Target, a DUF4194 domain-containing protein from Bacteroidota: MADNNTPEITPWSFLLDSEAENYFAKIDYALKNGKHIQQWKEQTWWFRFIANNEDSLKQYYRSYFGVRLEYGGETDQKYYYLDFMPDSRGNIPLDNRHFLQNEFVIVGFMLYKTIYIDNYIELASIKAFQRMLRQDYEELKEGLFRVLAKAKNINVTQMNEHKMDSVVLSAMKAFEKLGWVELQEDTFEVLPSFQRLPRLYADYISNINDWLKTESVK

Starting design, a 67-residue minibinder: SRREELLARLSPEDRAIADAFEKVAESSLREFAEHNDDDDEDAQEYAREFIEEFRENLYEFLLARNR

The two are predicted to dock like this:
């Protein structure tokens, strides 16, 4: 006969893990603030706790907060996050239901394009990235100004290189809060969870050059 | 004492969950203090309200299992 002593998995079973006292509060706070958690430095312990208690935590977040604990990536590139819905309930702050400002998404497209489409794989400086947007994408710059101005709901004549540099910096900080990058002064490292961006916006990323060129001739 | 009466009704496994929750609740309060200004009464009140709701949900669940 099957072993009848196997514990039933409940929304609260994760509390029986001896590491819950050490990690759950930190994990819960981070997830509810929109952070993606992956095998990176100290997050590795958080990642393992989530993986060891995945079924219980999925039930917990669904039952009491109306959100889904989800993952992306595979193996050493796997990451966890909370998938918020517009009508989610519970103590999740309303600010954290707004995923990203539109202008930050556009910066994310350019970062992805620069590193993975145009193969600037060694890019690791915010200032270098800002310079590339100003100088190495000259053909696309007018289109980029137009889409950024539209995203910020301002007139395109109000957009300039200094404002674009500021939007880039703010976007990189927002990406750090999400766990998509790690920042140290002017340097950054792209983390596995950044791949959620193309999962969300595949159509835009695959057409980004054409889109920006079209915006440039207007 | 109401709490003591509820705890007395729990199976050993469910009592272990309740005990573990109280440890996690203490850790959660420390986490909010570390990430918020210690003098910010609104942040402290938010943390206490979160823990109270968490406790109510847990004990409601445990009571239903041990009727």
């Amino acid at each position: 006969m099957a072993d009848n002593n196997t514990p039933e998995i409940t929304p609260w079973s994760f509390l029986l893990d001896s590491e819950a006292e050490n990690y759950f509060a930190k994990i819960d706070y981070a997830l509810k603030n929109g952070k993606h958690i992956q095998q990176w430095k100290e997050q590795t312990w958080w990642f393992r706790f989530i993986a060891n208690n995945e079924d219980s935590l999925k039930q917990y977040y669904r039952s009491y907060f109306g959100v889904r604990l989800e993952y992306g990536g595979e193996t050493d590139q796997k990451y966890y996050y909370l998938d918020f819905m517009p009508d989610s309930r519970g103590n999740i702050p309303l600010d954290n239901r707004h995923f990203l400002q539109n202008e930050f998404v556009i910066v994310g497209f350019m970062l992805y394009k620069t590193i993975y489409i145009d193969n600037y794989i060694e890019l690791a400086s915010i200032k270098a990235f800002q310079r590339m947007l100003r100088q190495d994408y000259e053909e696309l710059k007018e289109g980029l100004f137009r889409v950024l101005a539209k995203a910020k709901n301002i007139n395109v004549t109000q957009m300039n290189e200094h404002k674009m540099d500021s939007v880039v910096l703010s976007a990189m900080k927002a990406f750090e809060k999400l766990g998509w990058v790690e920042l140290q002064e002017d340097t950054f490292e792209v983390l596995p969870s950044f791949q959620r961006l193309p999962r969300l916006y595949a159509d835009y990323i695959s057409n980004i050059n054409d889109w920006l060129k079209t915006e440039s001739v207007k | 004492s109401r709490r003591e009466e509820l705890l007395a009704r729990l199976s050993p496994e469910d009592r272990a969950i309740a005990d573990a929750f109280e440890k996690v609740a203490e850790s959660s309060l420390r986490e909010f203090a570390e990430h918020n200004d210690d003098d910010d009464e609104d942040a402290q009140e938010y943390a206490r309200e979160f823990i109270e709701e968490f406790r109510e949900n847990l004990y409601e669940f445990l009571l239903a299992r041990n009727r």

The site was largely helical, with a hydrophobic patch around target W12, L15, L16 and F24 and a more polar stretch carrying target E21, K26 and Y29. In the binder's second helix, I17, A20 and V24 gathered around target L15, while K23, S27, E31 and H35 followed the polar stretch. In its third helix, F54, N57, L58 and F61 lay against target W12.

All structures and effects on binding were computed, and none was measured. Each design was made from the best design so far and compared with it. Mutations always refer to the binder.

## Design 1

The predicted effect of L58F, F61A and R65Q was negative. Binder F58 reached target L15 as well as W12, but A61 gave up the ring that had covered target T10, P11 and W12. Binder Q65 traded a salt bridge to target E8 for a hydrogen bond to the backbone of target I9. These losses may have outweighed the added packing.

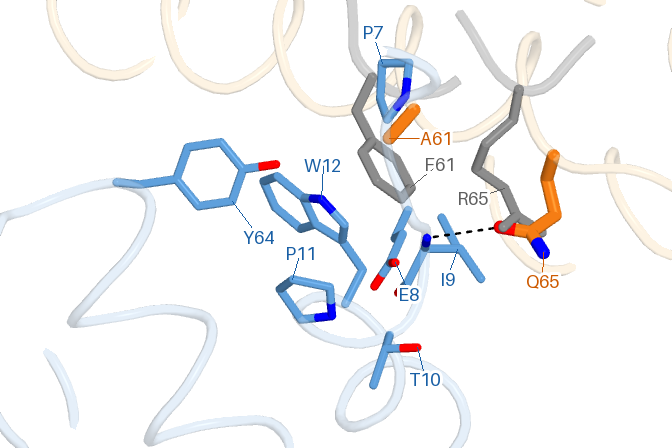
F61A and R65Q near target E8 to W12, with old side chains in gray, new ones in orange and target residues in blue. The close-ups each come from a single predicted structure, whose polar contacts are dashed; the discussion ignores those that don't recur across predictions.

## Design 2

K23R and E31V had a positive predicted effect. Binder R23 kept the packing against target E21 and added a salt bridge to it. Binder V31 rested on target A25 and K26, as the glutamate had, and also on Y29. A compact nonpolar group plausibly suited this surface of methyl group, lysine stem and aromatic ring. Binder F21 also gained contact with target W12 and L15. Both mutations were carried forward, their separate shares unknown.

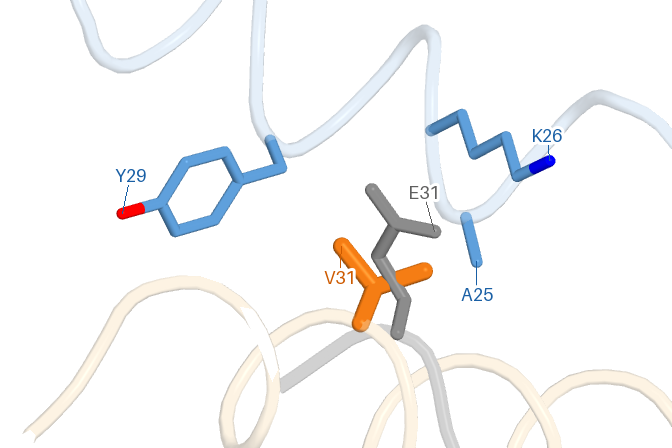
E31V beside target A25, K26 and Y29.

## Design 3

For H35E, F54M and L58A, the predicted effect was negative. Binder H35 had touched target Y29, whereas E35 formed a salt bridge with target K26. Binder F54, by now against target F65, gave way to a methionine on target W12 and F24, and binder A58 still met W12. The binder shifted and its V24 left target F24, so the new salt bridge may have come at a cost in packing.

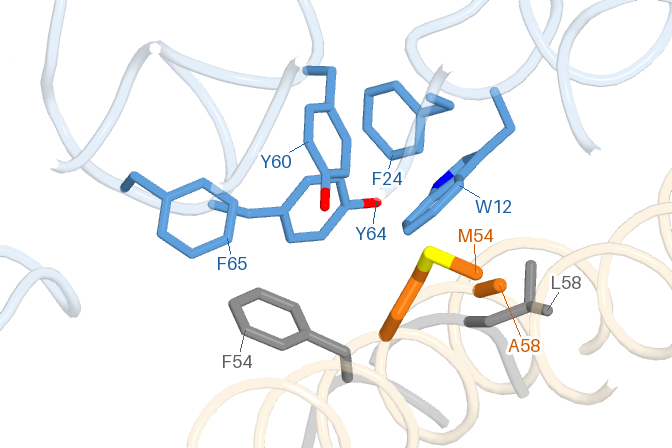
F54M and L58A among target W12, F24, Y60, Y64 and F65.

## Design 4

Combining F32V with L58A gave a strongly negative predicted effect. Binder V32 touched target A25, where F32 had had no stable partner, and binder A58 stayed on target W12. The neighboring binder V31, however, lost target A25 and Y29. Shrinking two large side chains may have altered how the helices were seated.

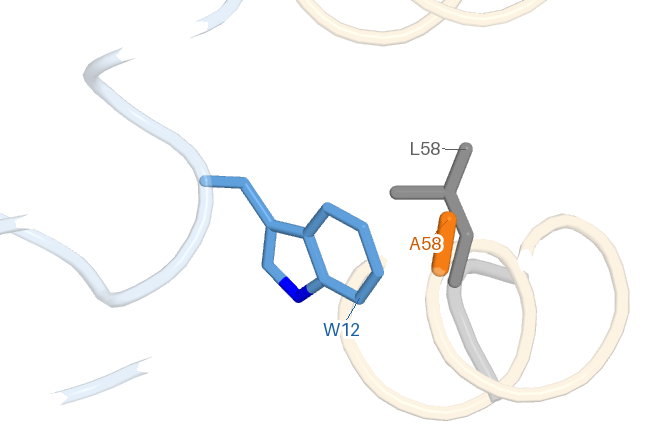
L58A beside target W12.

## Design 5

With I17T and V31G, the predicted effect was negative. Binder I17 had rested on target L15 and L16, which the smaller, more polar threonine only grazed. Binder G31 offered no side chain to target A25, K26 and Y29, and the binder moved. Losing nonpolar contact at both ends of the helix was a likely cause.

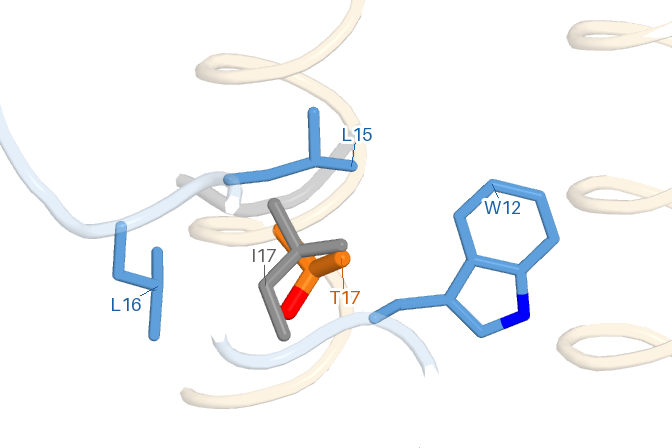
I17T near target W12, L15 and L16.

## Design 6

A20E and F50L had a strongly negative predicted effect. Binder A20 had sat against target L15 and binder F50 against target F65, but the variant could not be placed reliably. A charge facing a leucine would be expected to be costly, although no new contacts were available to support that reading.

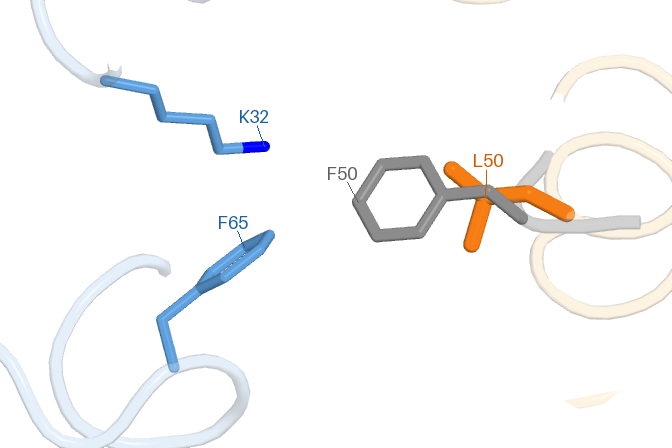
F50L near target K32 and F65, with the variant overlaid on the earlier design's pose.

## Design 7

The predicted effect of F21R and S28D was strongly negative. Binder F21 had covered target W12 and L15. In a shifted pose, binder R21 lay against target Y64 and F65, and binder D28 hydrogen-bonded to that tyrosine. Binder A20 and V24 both lost target L15, suggesting that the charged pair displaced the helix from the hydrophobic patch.

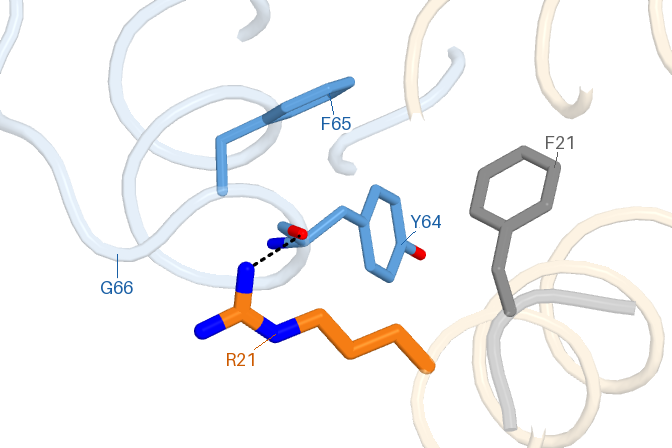
F21R near target Y64 and F65, with the old binder overlaid on the new pose.

## Design 8

S11D, S27K and F50L were about neutral in predicted effect and were not kept. Binder position 11, in a loop, made no lasting contact before or after. Binder K27 hydrogen-bonded to the backbone of target E21, a residue the serine had only brushed, while binder L50 lost target F65. Because F50L was tolerated here, A20E became the likelier cause of the result in design 6.

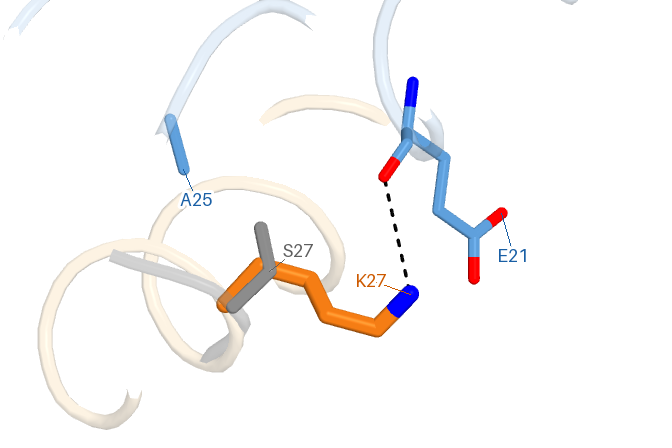
S27K beside target E21 and A25.

## Design 9

Together, E13Y and S27I produced a strongly negative predicted effect. Binder E13 had leaned on target L16, and binder S27 had skimmed target E21 and A25. No dependable binding mode emerged for the variant, so the contacts did not explain the result.

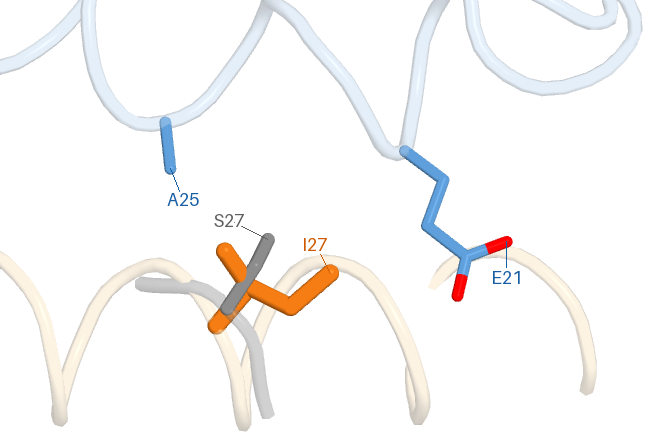
S27I beside target E21 and A25.

## Design 10

For F50L, F54L and L58A, the predicted effect was positive. Both binder phenylalanines had contacted target F65. The leucines kept that contact, with binder L50 adding target N91 and binder L54 adding target W12, which binder A58 also still touched. Leucine may have fitted among the target's aromatic rings more easily than a broad, rigid phenyl group. All three mutations were carried forward.

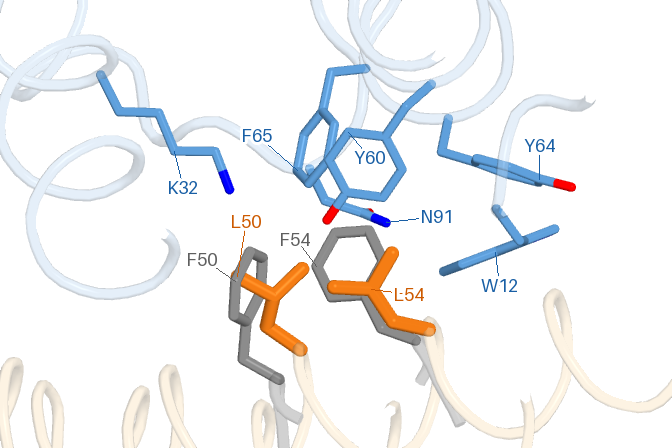
F54L and F50L near target W12, Y60, Y64, F65 and N91.

## Design 11

F32Y, Y46F and A58V had essentially no predicted effect and were not retained. Either ring at binder position 32 lay on target Y29, and binder V58 met target W12 as alanine had. Binder F46 stayed on target P93 but lacked the hydroxyl that had bonded to the backbone of target N91, so that bond appeared dispensable.

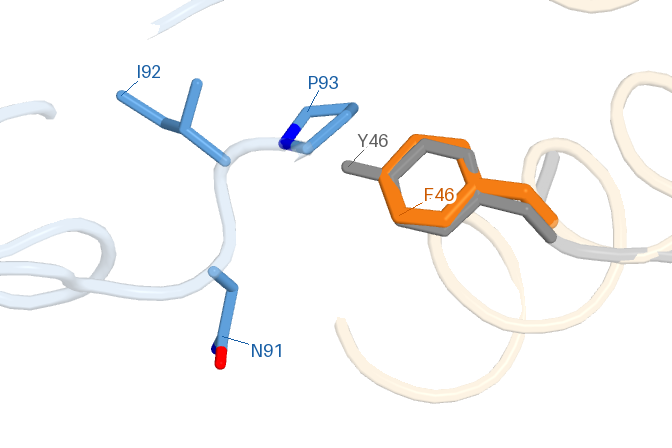
Y46F beside target N91, I92 and P93.

## Design 12

The reversions L50F and A58L were about neutral in predicted effect and were not adopted. Binder F50 held target F65 but not N91, and binder L58 remained on target W12. Binder L54 exchanged target F65 for Y60. Since only F54L remained from design 10, it probably accounted for most of that gain.

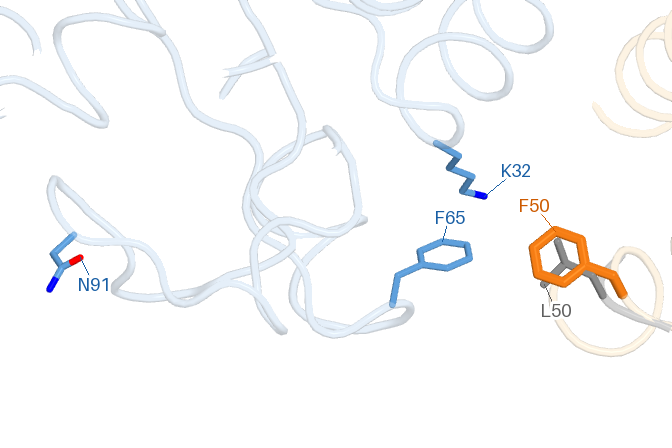
L50F near target K32, F65 and N91.

## Design 13

The predicted effect of F32D with L54F was strongly negative. Binder D32 scarcely reached target Y29, on which the ring had rested. Binder F54 contacted target W12 and Y60 in place of W12 and F65, and binder F21 lost target W12 and L15. This agreed with a preference for leucine at position 54, although the aspartate could also have contributed.

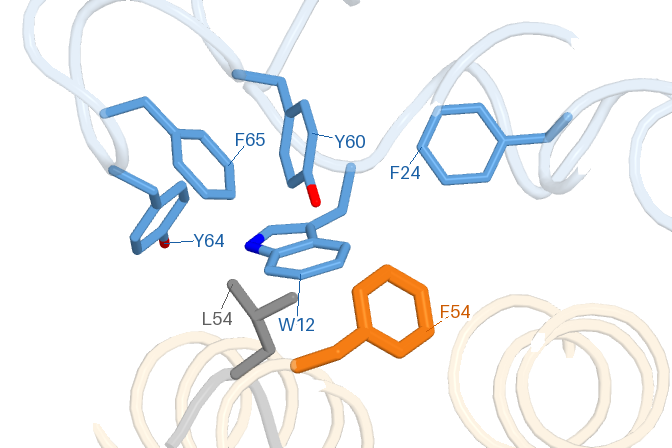
L54F among target W12, F24, Y60, Y64 and F65.

## Design 14

I17K, V31L and R65F gave a strongly negative predicted effect, and the variant's position on the target was uncertain. Binder I17 had covered target L15 and L16, and binder V31 target A25, K26 and Y29, while binder R65 had only grazed the target. A lysine facing leucines, or extra bulk at position 31, might have been responsible.

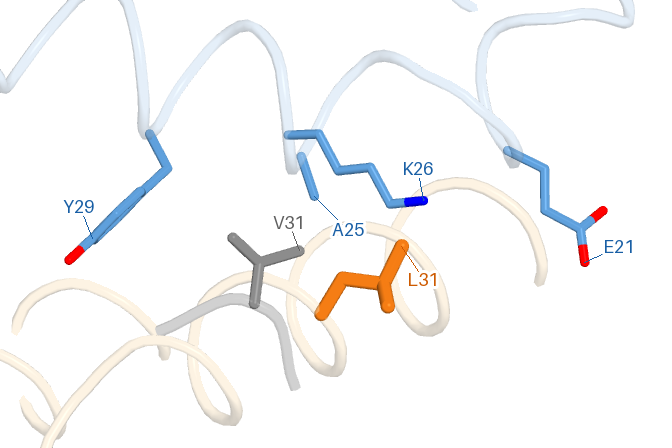
V31L near target E21, A25, K26 and Y29.

## Design 15

With E13K, H35Y and A58D, the predicted effect was strongly negative. The binder moved, its K13 nearly leaving target L16 and its residue 35 switching from target Y29 to K26. Binder D58 lost target W12, which every nonpolar residue tried there had touched, suggesting that a carboxylate was poorly suited to the indole ring.

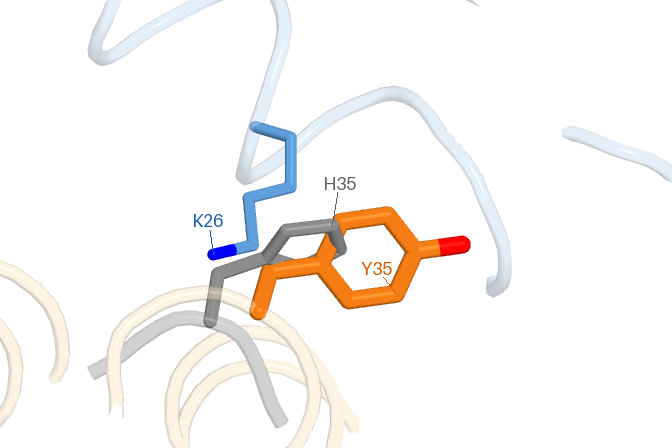
H35Y beside target K26, with the old binder overlaid on the new pose.

## Design 16

A16I and V24R had a negative predicted effect. Binder I16 lost the alanine's faint contact with target L16. Binder V24 had nestled against target L15, A20 and F24, whereas the arginine left F24 and hydrogen-bonded to the backbone of target L15, L16 and D17. The pose changed and binder I17 came off both leucines, a loss the new bonds apparently did not repay.

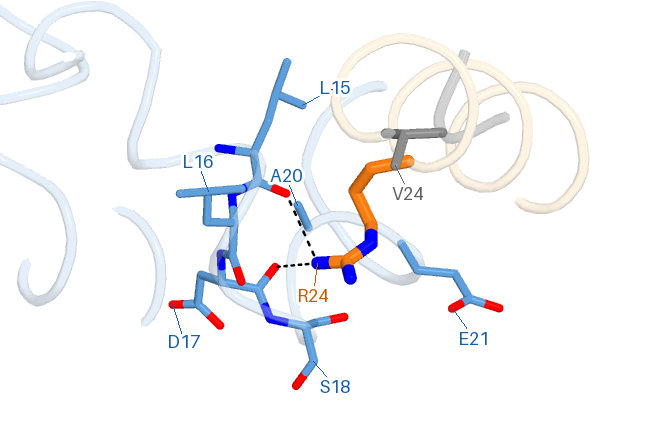
V24R near target L15, L16, D17, A20 and E21, with the old binder overlaid on the new pose.

## Design 17

The predicted effect of A16V and S28L was roughly neutral, and neither was kept. Binder position 16 still only brushed target L16. Binder L28 lay against target F24, A25 and D28, where serine had hardly reached A25, while binder E13 lost target L16. The added packing brought no clear net benefit.

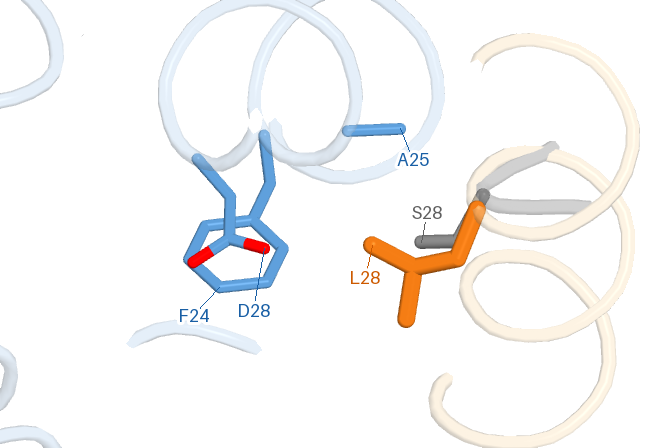
S28L beside target F24, A25 and D28.

## The final design and the target's preferences

The best design overall was design 10: SRREELLARLSPEDRAIADAFERVAESSLRVFAEHNDDDDEDAQEYARELIEELRENAYEFLLARNR

It carried K23R, E31V, F50L, F54L and L58A. Their combined predicted effect relative to the start was strongly positive, and the interface was modelled with confidence.

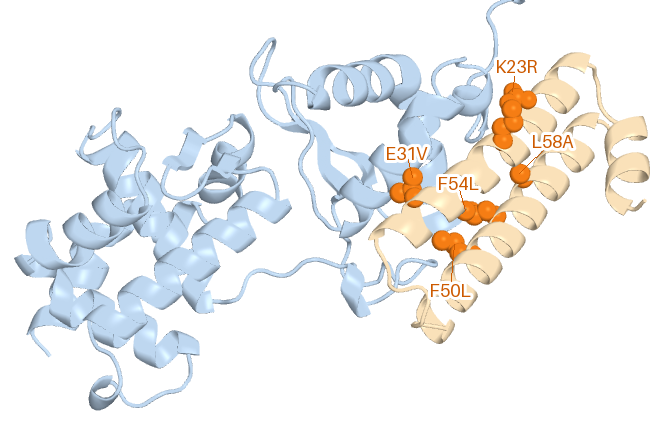
The final complex, with the target in pale blue, the binder in pale orange and side chains that differ from the start as orange spheres.

The predictions favored nonpolar cover for target W12, L15, L16 and F24, supplied by binder I17, a small A20, an aromatic F21, V24 and, from the third helix, L54 and F61. Leucine at binder position 54 was the best-supported single choice, while most other preferences rested on grouped mutations. Along the polar stretch, the favored binder had R23 paired with target E21, a compact V31 over target A25, K26 and Y29, and rings at positions 32 and 35 against that tyrosine.

There was more latitude at binder positions 46 (tyrosine or phenylalanine), 50 (leucine or phenylalanine) and 58 (alanine, valine or leucine). The predictions disfavored designs that put a charge at binder positions 17, 20, 21, 24, 32 or 58, or removed the ring at 32 or 61, even when new hydrogen bonds formed.